User: The target is a type II toxin-antitoxin system RelE/ParE family toxin from Embleya hyalina.

Its sequence: MSYAVAYAPAAEVELRRLGPDPLRAFERGMGVLARDPYGHGSGPARAGYEDCRDATVADVVIRYEVSKSVLRVTVVRATPSPF

The starting minibinder, 87 residues long: MKLKFPKNGTKKEKKIEKILRKIFSKLKNILIRIYFYLYEKAEEIAEKKGLSEEELKKIKKEIRKFIRVMYKKIVKIIEKLYEKLVN

The predicted pose of the binder on its target:
Amino acid sequence: MSYAVAYAPAAEVELRRLGPDPLRAFERGMGVLARDPYGHGSGPARAGYEDCRDATVADVVIRYEVSKSVLRVTVVRATPSPF
Amino acid sequence: MKLKFPKNGTKKEKKIEKILRKIFSKLKNILIRIYFYLYEKAEEIAEKKGLSEEELKKIKKEIRKFIRVMYKKIVKIIEKLYEKLVN
């Protein structure tokens, strides 16, 4: 079972700046994240808010929200990875 | 730069690696929170002061450089701790 992935406008703007190869790598990584949105390498974006999370996916750092009731991950911010 | 440990370690060494990877993951998550906080503050300041997109882009680049430096230091600290713990 896998979560559906949606993108907020701010995240879409940043993701459109990627070339095709980095975007494909990001999309593959989001597939992995969508199967386990609480998984390894992710963590809460703020203490006490388990469903608002940050992760590094390929060359992008994202902030995303997990909506368990509808099995959806919404990427709300994306930025180039500094790592 | 990636956190690296020697391969083919003993049971003790693999256990230490597992613990340190958990600590590293938490530290990296804190660093990501700081990264987003600084980005958001830069955007707020740029809006209030009427900074150009180019000026904001330069500030964001400096923020990324800062976070990268902190990340590299964290990697080195964890790798040094591993060496001390495994003797």

Where do they meet?

Model: The target's site is a strand surface (D54 to T56, V61 to R63, R77, T79 and P80) bordered by a loop from G41 to R46 and the tail, S81 to F83. The binder's first helix lies across the strands, and its second meets the tail. All structures and binding effects here come from evaluating computer-modelled interfaces, not from measurement.

User: Weaker or stronger: the binder with E13Q+I32R+Y39L?

Model: Stronger, by prediction, so this design becomes the running best. In the first helix, R32 keeps isoleucine's contacts with target D54, V61 and F83, reaches A55, and hydrogen-bonds to T56 and the G41 backbone. Binder L39 touches target T79 as tyrosine did, while position 13 has no lasting contact either way. Arginine's long stem and polar tip plausibly suit this mixed surface, though its effect is not isolated.

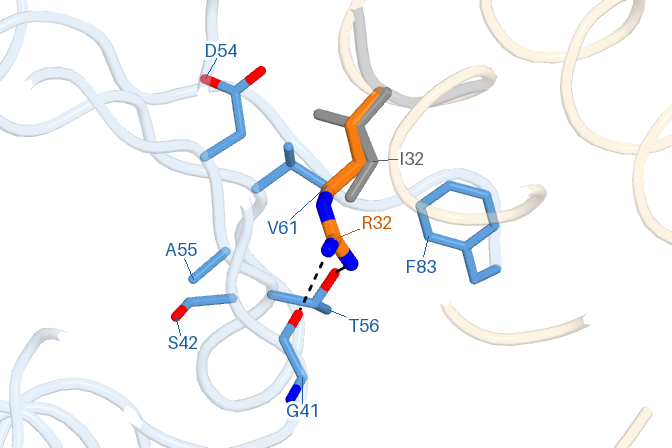
I32R, with the old side chain gray, the new one orange, and target residues including G41, T56 and F83 blue. The close-ups each come from a single predicted structure, whose polar contacts are dashed; the discussion ignores those that don't recur across predictions.

User: Classify Y35F+E40Y as affinity-enhancing, affinity-reducing or neutral.

Model: Affinity-reducing, in the model. F35 still lies against target V61, T79 and P82, but without the hydroxyl it cannot hydrogen-bond to T79 or the P80 backbone. Further along the first helix, Y40 merely touches target R77, where glutamate makes a salt bridge in the running best. Either polar loss could matter.

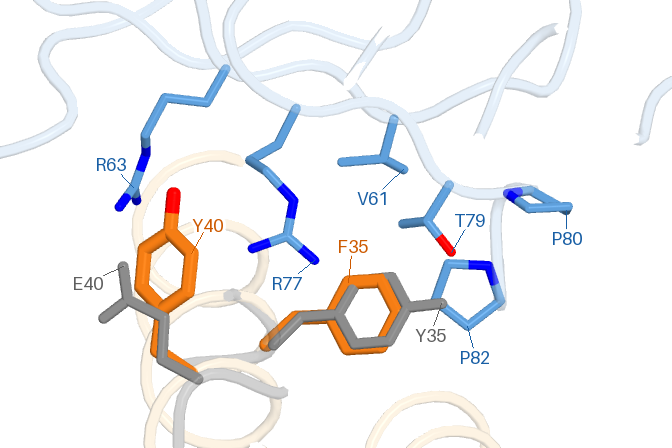
Y35F+E40Y near target R77, T79, P80 and P82.

User: Might R32Y+Y35F be expected to bind more poorly?

Model: No; predicted binding is similar, and the running best stays. Y32 gives up the bond to target G41 but hydrogen-bonds to the side chain and backbone of T56. Binder F35 again lacks the hydroxyl's bonds, while R33 gains one to the target's P44 backbone. Either that hydroxyl is dispensable or the gains offset its loss.

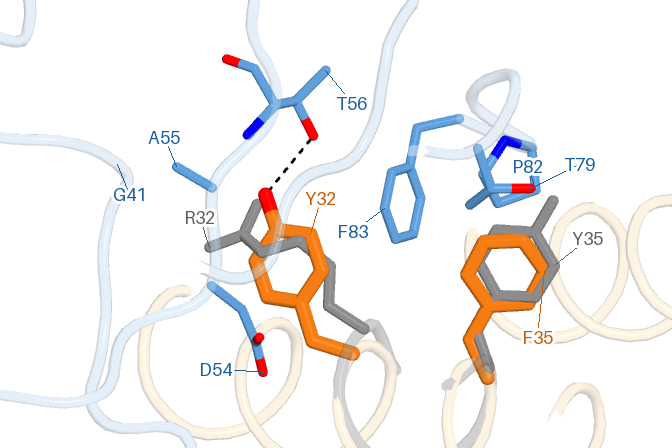
R32Y+Y35F near target G41, T56, T79 and P82.

User: Relative to the running best, is R32Y+L39F+R64D a tighter or a looser binder?

Model: Much looser, as computed. The binder cannot be placed reliably, so contacts offer no explanation. In the running best, L39 touches target T79, and the second helix's R64 rests against target P80 and P82. Added bulk at 39 or a short acid at 64 might fit poorly.

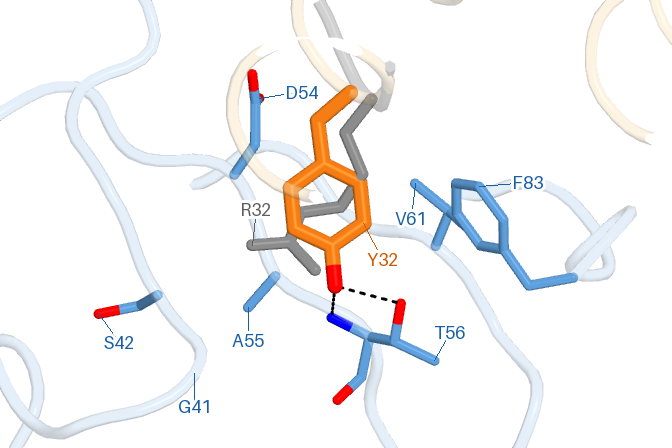
R32Y with target G41, D54, T56 and F83.

User: Does N29F+R68K make the binder weaker or stronger?

Model: Much weaker, by prediction. In the first helix, F29 still touches target G43 but loses asparagine's hydrogen bond to the P44 backbone. In the second, K68 stays against target P82 without arginine's bond to its backbone. Binder R64 gains bonds to the target's P80 and S81 backbone, apparently too little to compensate.

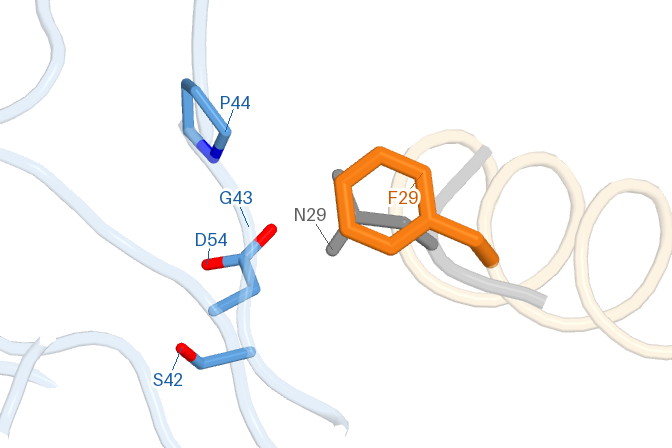
N29F beside target S42, G43, P44 and D54.

User: Is K28M+R32L affinity-enhancing, affinity-reducing or neutral?

Model: It is predicted to reduce affinity. M28, in the first helix, loses lysine's contact with target F83. Binder L32 still covers target D54, A55, V61 and F83 but cannot hydrogen-bond to G41 or T56. This suggests that filling the space is only part of position 32's job, although K28M may share the cost.

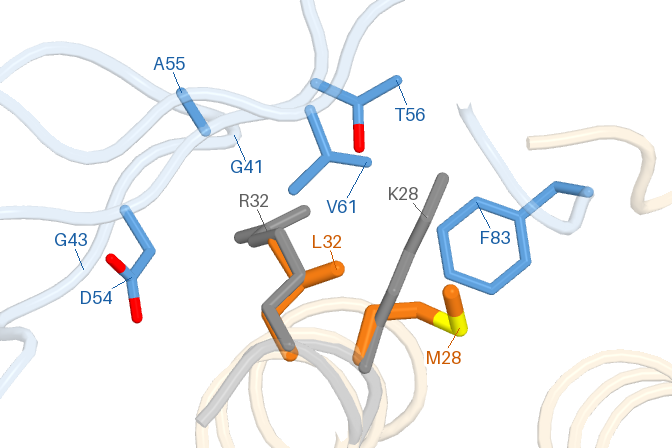
K28M+R32L near target G41, T56, V61 and F83.

User: Might R32K+L39P be expected to bind more poorly?

Model: Yes, far poorer binding is expected. No dependable bound arrangement emerges, leaving no new contacts to compare. Proline lacks the backbone hydrogen a helix needs, so it may distort the first helix opposite target T79. Lysine also offers fewer hydrogen-bond donors than arginine.

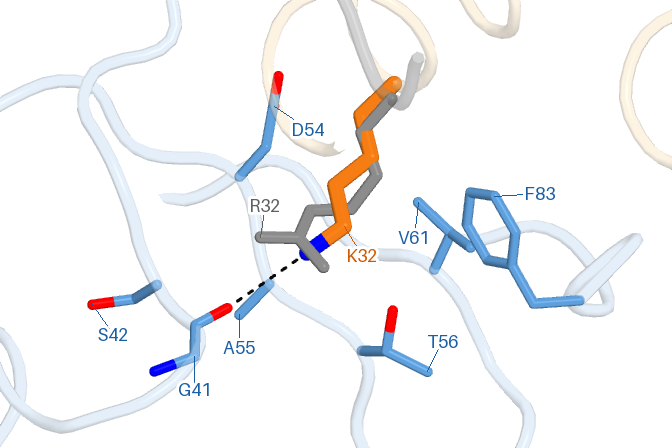
R32K with target G41, A55, T56 and V61.

User: Against the running best, is R32K+R33H+F36M tighter or looser?

Model: Far looser, in the model. K32 keeps the bond to target G41 but loses T56 and D54. Binder H33 bonds to target D54 instead of the A45 backbone, and M36 loses the phenyl ring's contact with target T79. Binder N29 also lets go of target G43 and P44, so a weakened hold on that loop may contribute.

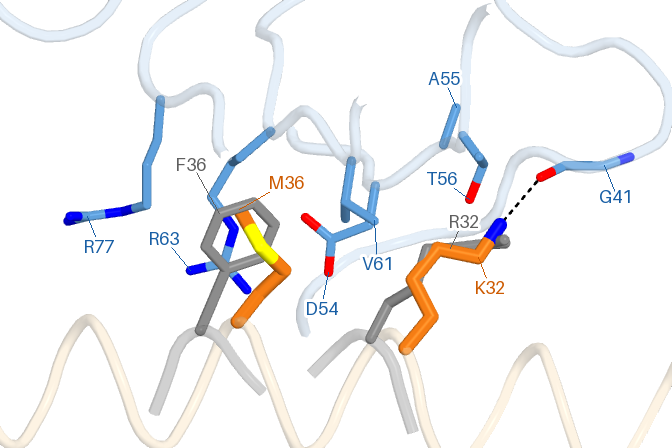
R32K+F36M near target G41, D54, T56, V61 and R63.

User: Weaker or stronger with N29T+R32W?

Model: Much weaker, as predicted. The placement is too uncertain for contacts to explain it. Threonine might not reach the target's P44 backbone as asparagine does, and tryptophan might be too bulky for arginine's place by target G41 and T56.

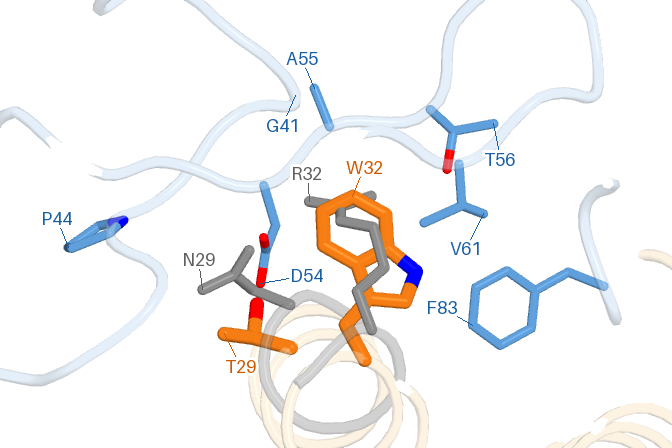
N29T+R32W with target G41, P44, T56 and F83.

User: How would you classify the effect of R33Q+R64K on affinity?

Model: Affinity-enhancing, by prediction, and this design becomes the running best. Q33 keeps arginine's contact and backbone hydrogen bond with target A45 and adds a bond to the P44 backbone. Binder K64 rests on target P80 and P82 as arginine did, while Y35 slips off target V61. Glutamine's amide both donates and accepts hydrogen bonds, which may suit exposed loop backbone, but neither mutation is tested alone.

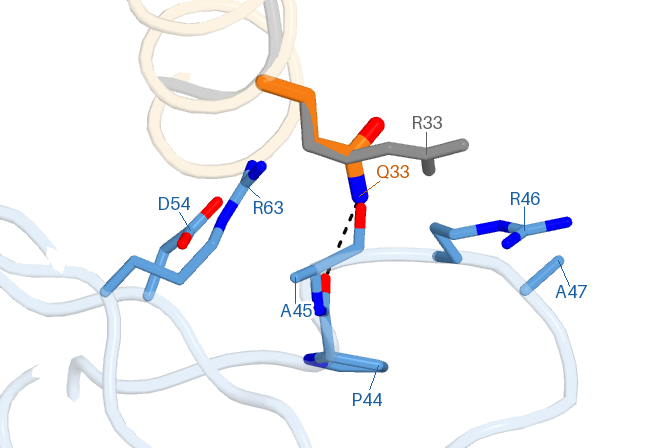
R33Q beside target P44, A45 and R46.

User: Should poorer binding be expected from S25Y+N29S+R32G?

Model: Yes, much poorer binding is expected. G32 has no side chain to bond with target G41 and T56, and may also destabilize the helix. The binder shifts: S29 leaves target G43 and P44 for T56, and binder Q33 loses the loop too. Y25 makes no lasting contact where serine grazed target G41. A new salt bridge from binder K28 to target D59 apparently cannot compensate.

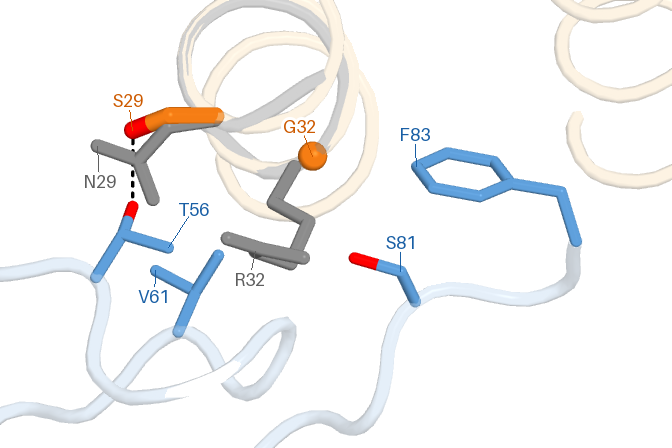
N29S+R32G near target T56, V61, S81 and F83, with the old binder overlaid on the new pose.

User: Relative to the running best, is Q33R+L39F tighter or looser?

Model: Far looser, as computed. Restoring R33 keeps the bond to target A45 but drops the one to P44. Binder F39 only brushes target T79, which leucine sits against, and binder Y35 loses its bond to that threonine. Disturbance at either the loop or the strand could be responsible.

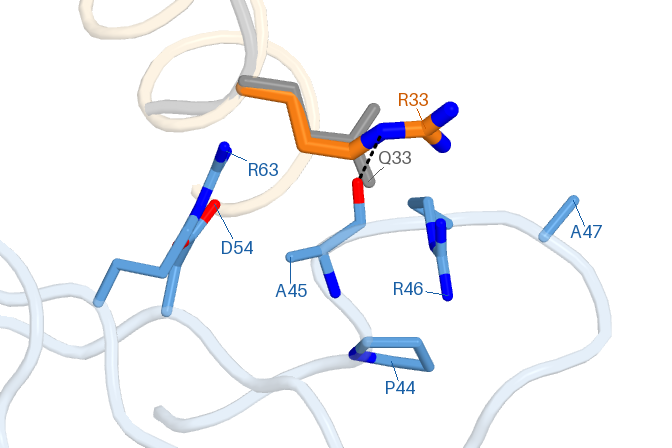
Q33R beside target P44, A45 and R46.

User: Weaker or stronger: the binder with R32H+Q33M+Y35N?

Model: Much weaker, in the model. The binder repositions, with H32 leaving target G41 and T56 to bond with the T79 and P80 backbone. Binder M33 moves from the target's loop to its V61, and binder N35 retains only target P82. Removing the groups that bond to the loop probably helps unseat the helix.

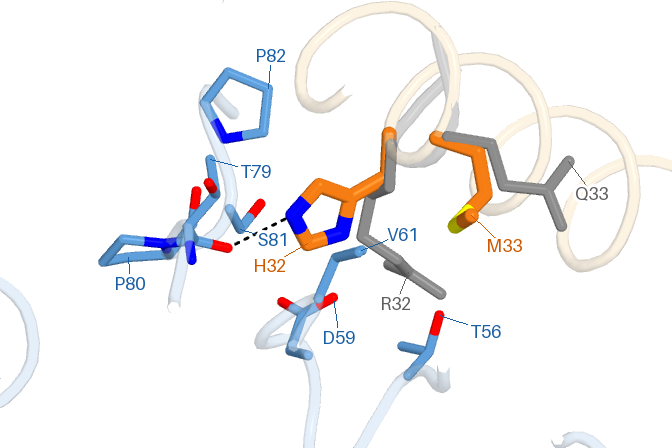
R32H+Q33M near target V61, T79, P80 and P82, with the old binder overlaid on the new pose.

User: Classify Q33M+E43D: enhancing, reducing or neutral?

Model: Strongly affinity-reducing, by prediction. M33 touches target A45 but lacks glutamine's backbone bonds. Further along the first helix, D43 loses glutamate's salt bridge with target R77. The charge is unchanged, so aspartate is probably just too short. How the cost divides between the mutations is unclear.

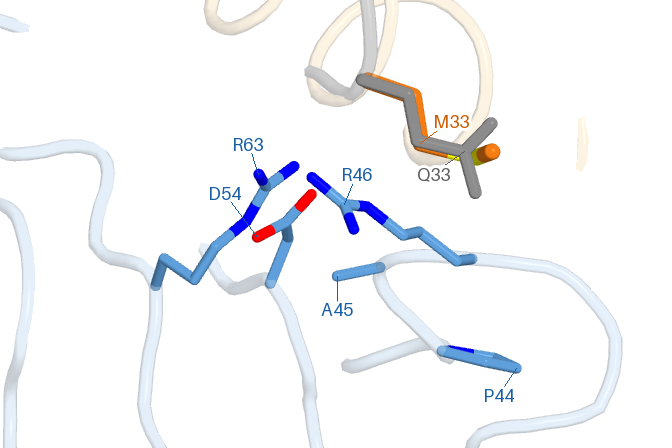
Q33M beside target P44, A45 and D54.

User: Might Q33L+R68F bind more poorly?

Model: Yes, far poorer binding is expected. The modelled complex is too uncertain to read contacts from. Still, neither new side chain can hydrogen-bond, whereas Q33 bonds to the target backbone at P44 and A45, and binder R68 does so at target P82.

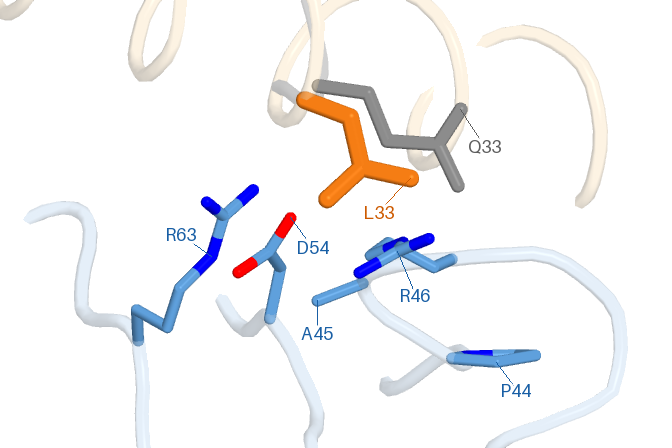
Q33L overlaid on the earlier design's pose, near target P44, A45 and R46.

User: Is K28M+F36L tighter or looser than the running best?

Model: Looser, as predicted. Here M28 preserves lysine's contact with target F83. The binder's F36 ring spans target D54, V61, I62, R63, R77 and T79, whereas leucine reaches only V61 and R63. Reduced coverage of the strands seems the likelier cause.

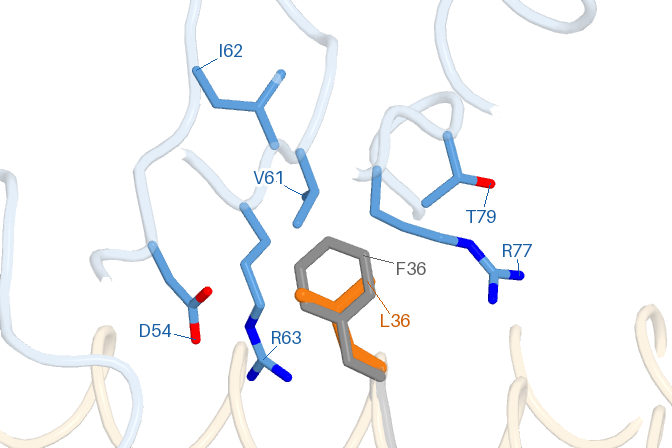
F36L against target D54, V61, I62, R63, R77 and T79.

User: Weaker or stronger with K28L+Q33I+R68M?

Model: Much weaker, by prediction. L28 still meets target F83, but binder I33 touches target A45 without bonding to the loop. M68 only grazes target P82, losing arginine's backbone bond. Nonpolar contact again seems a poor substitute for hydrogen bonds to the target's backbone.

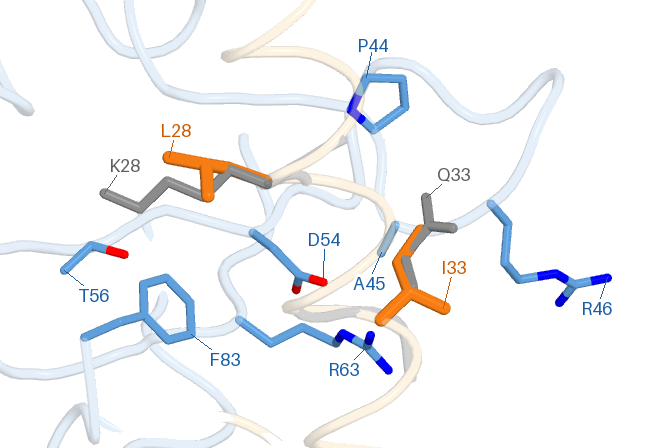
K28L+Q33I near target P44, A45 and F83.

User: Which design is best overall?

Model: The one carrying E13Q+I32R+R33Q+Y39L+R64K. It is predicted to bind far better than the start, with a confidently modelled interface.

Its sequence: MKLKFPKNGTKKQKKIEKILRKIFSKLKNILRQIYFYLLEKAEEIAEKKGLSEEELKKIKKEIKKFIRVMYKKIVKIIEKLYEKLVN

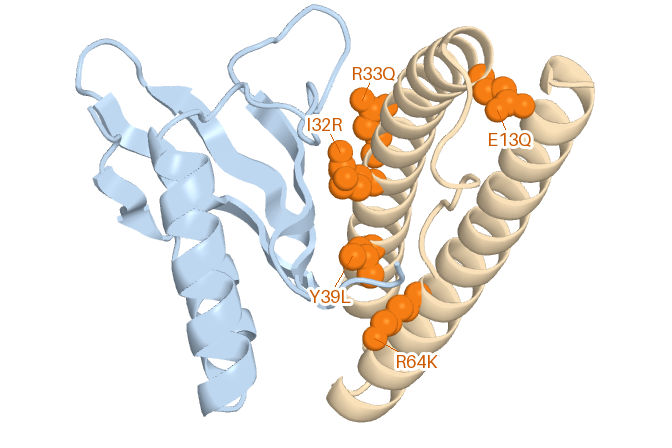
The whole final complex, with the target pale blue, the binder pale orange and side chains that differ from the start as orange spheres.

User: What does this target want from a binder?

Model: The predictions favor broad coverage of the strands, edged by hydrogen bonds to exposed backbone. Because the mutations come in groups, individual preferences are inferences.

On the binder's first helix, they favor aromatic F36 over the strands and the amides N29 and Q33 against the target's loop. Position 32 suits a side chain that covers target V61 and F83 while bonding to T56: arginine, or possibly tyrosine. Binder Y35 and L39 cover target T79, though the Y35 hydroxyl may be optional, and binder E43 has the length to pair with target R77.

Around the target's tail, binder K64, I67 and R68 meet target P82, with the arginine bonding to its backbone, while binder K28, L31, I67 and Y71 surround target F83.

The predictions disfavor designs with nonpolar replacements at binder positions 29, 32, 33 or 68, smaller side chains at 36 or 43, proline or phenylalanine at 39, or aspartate at 64.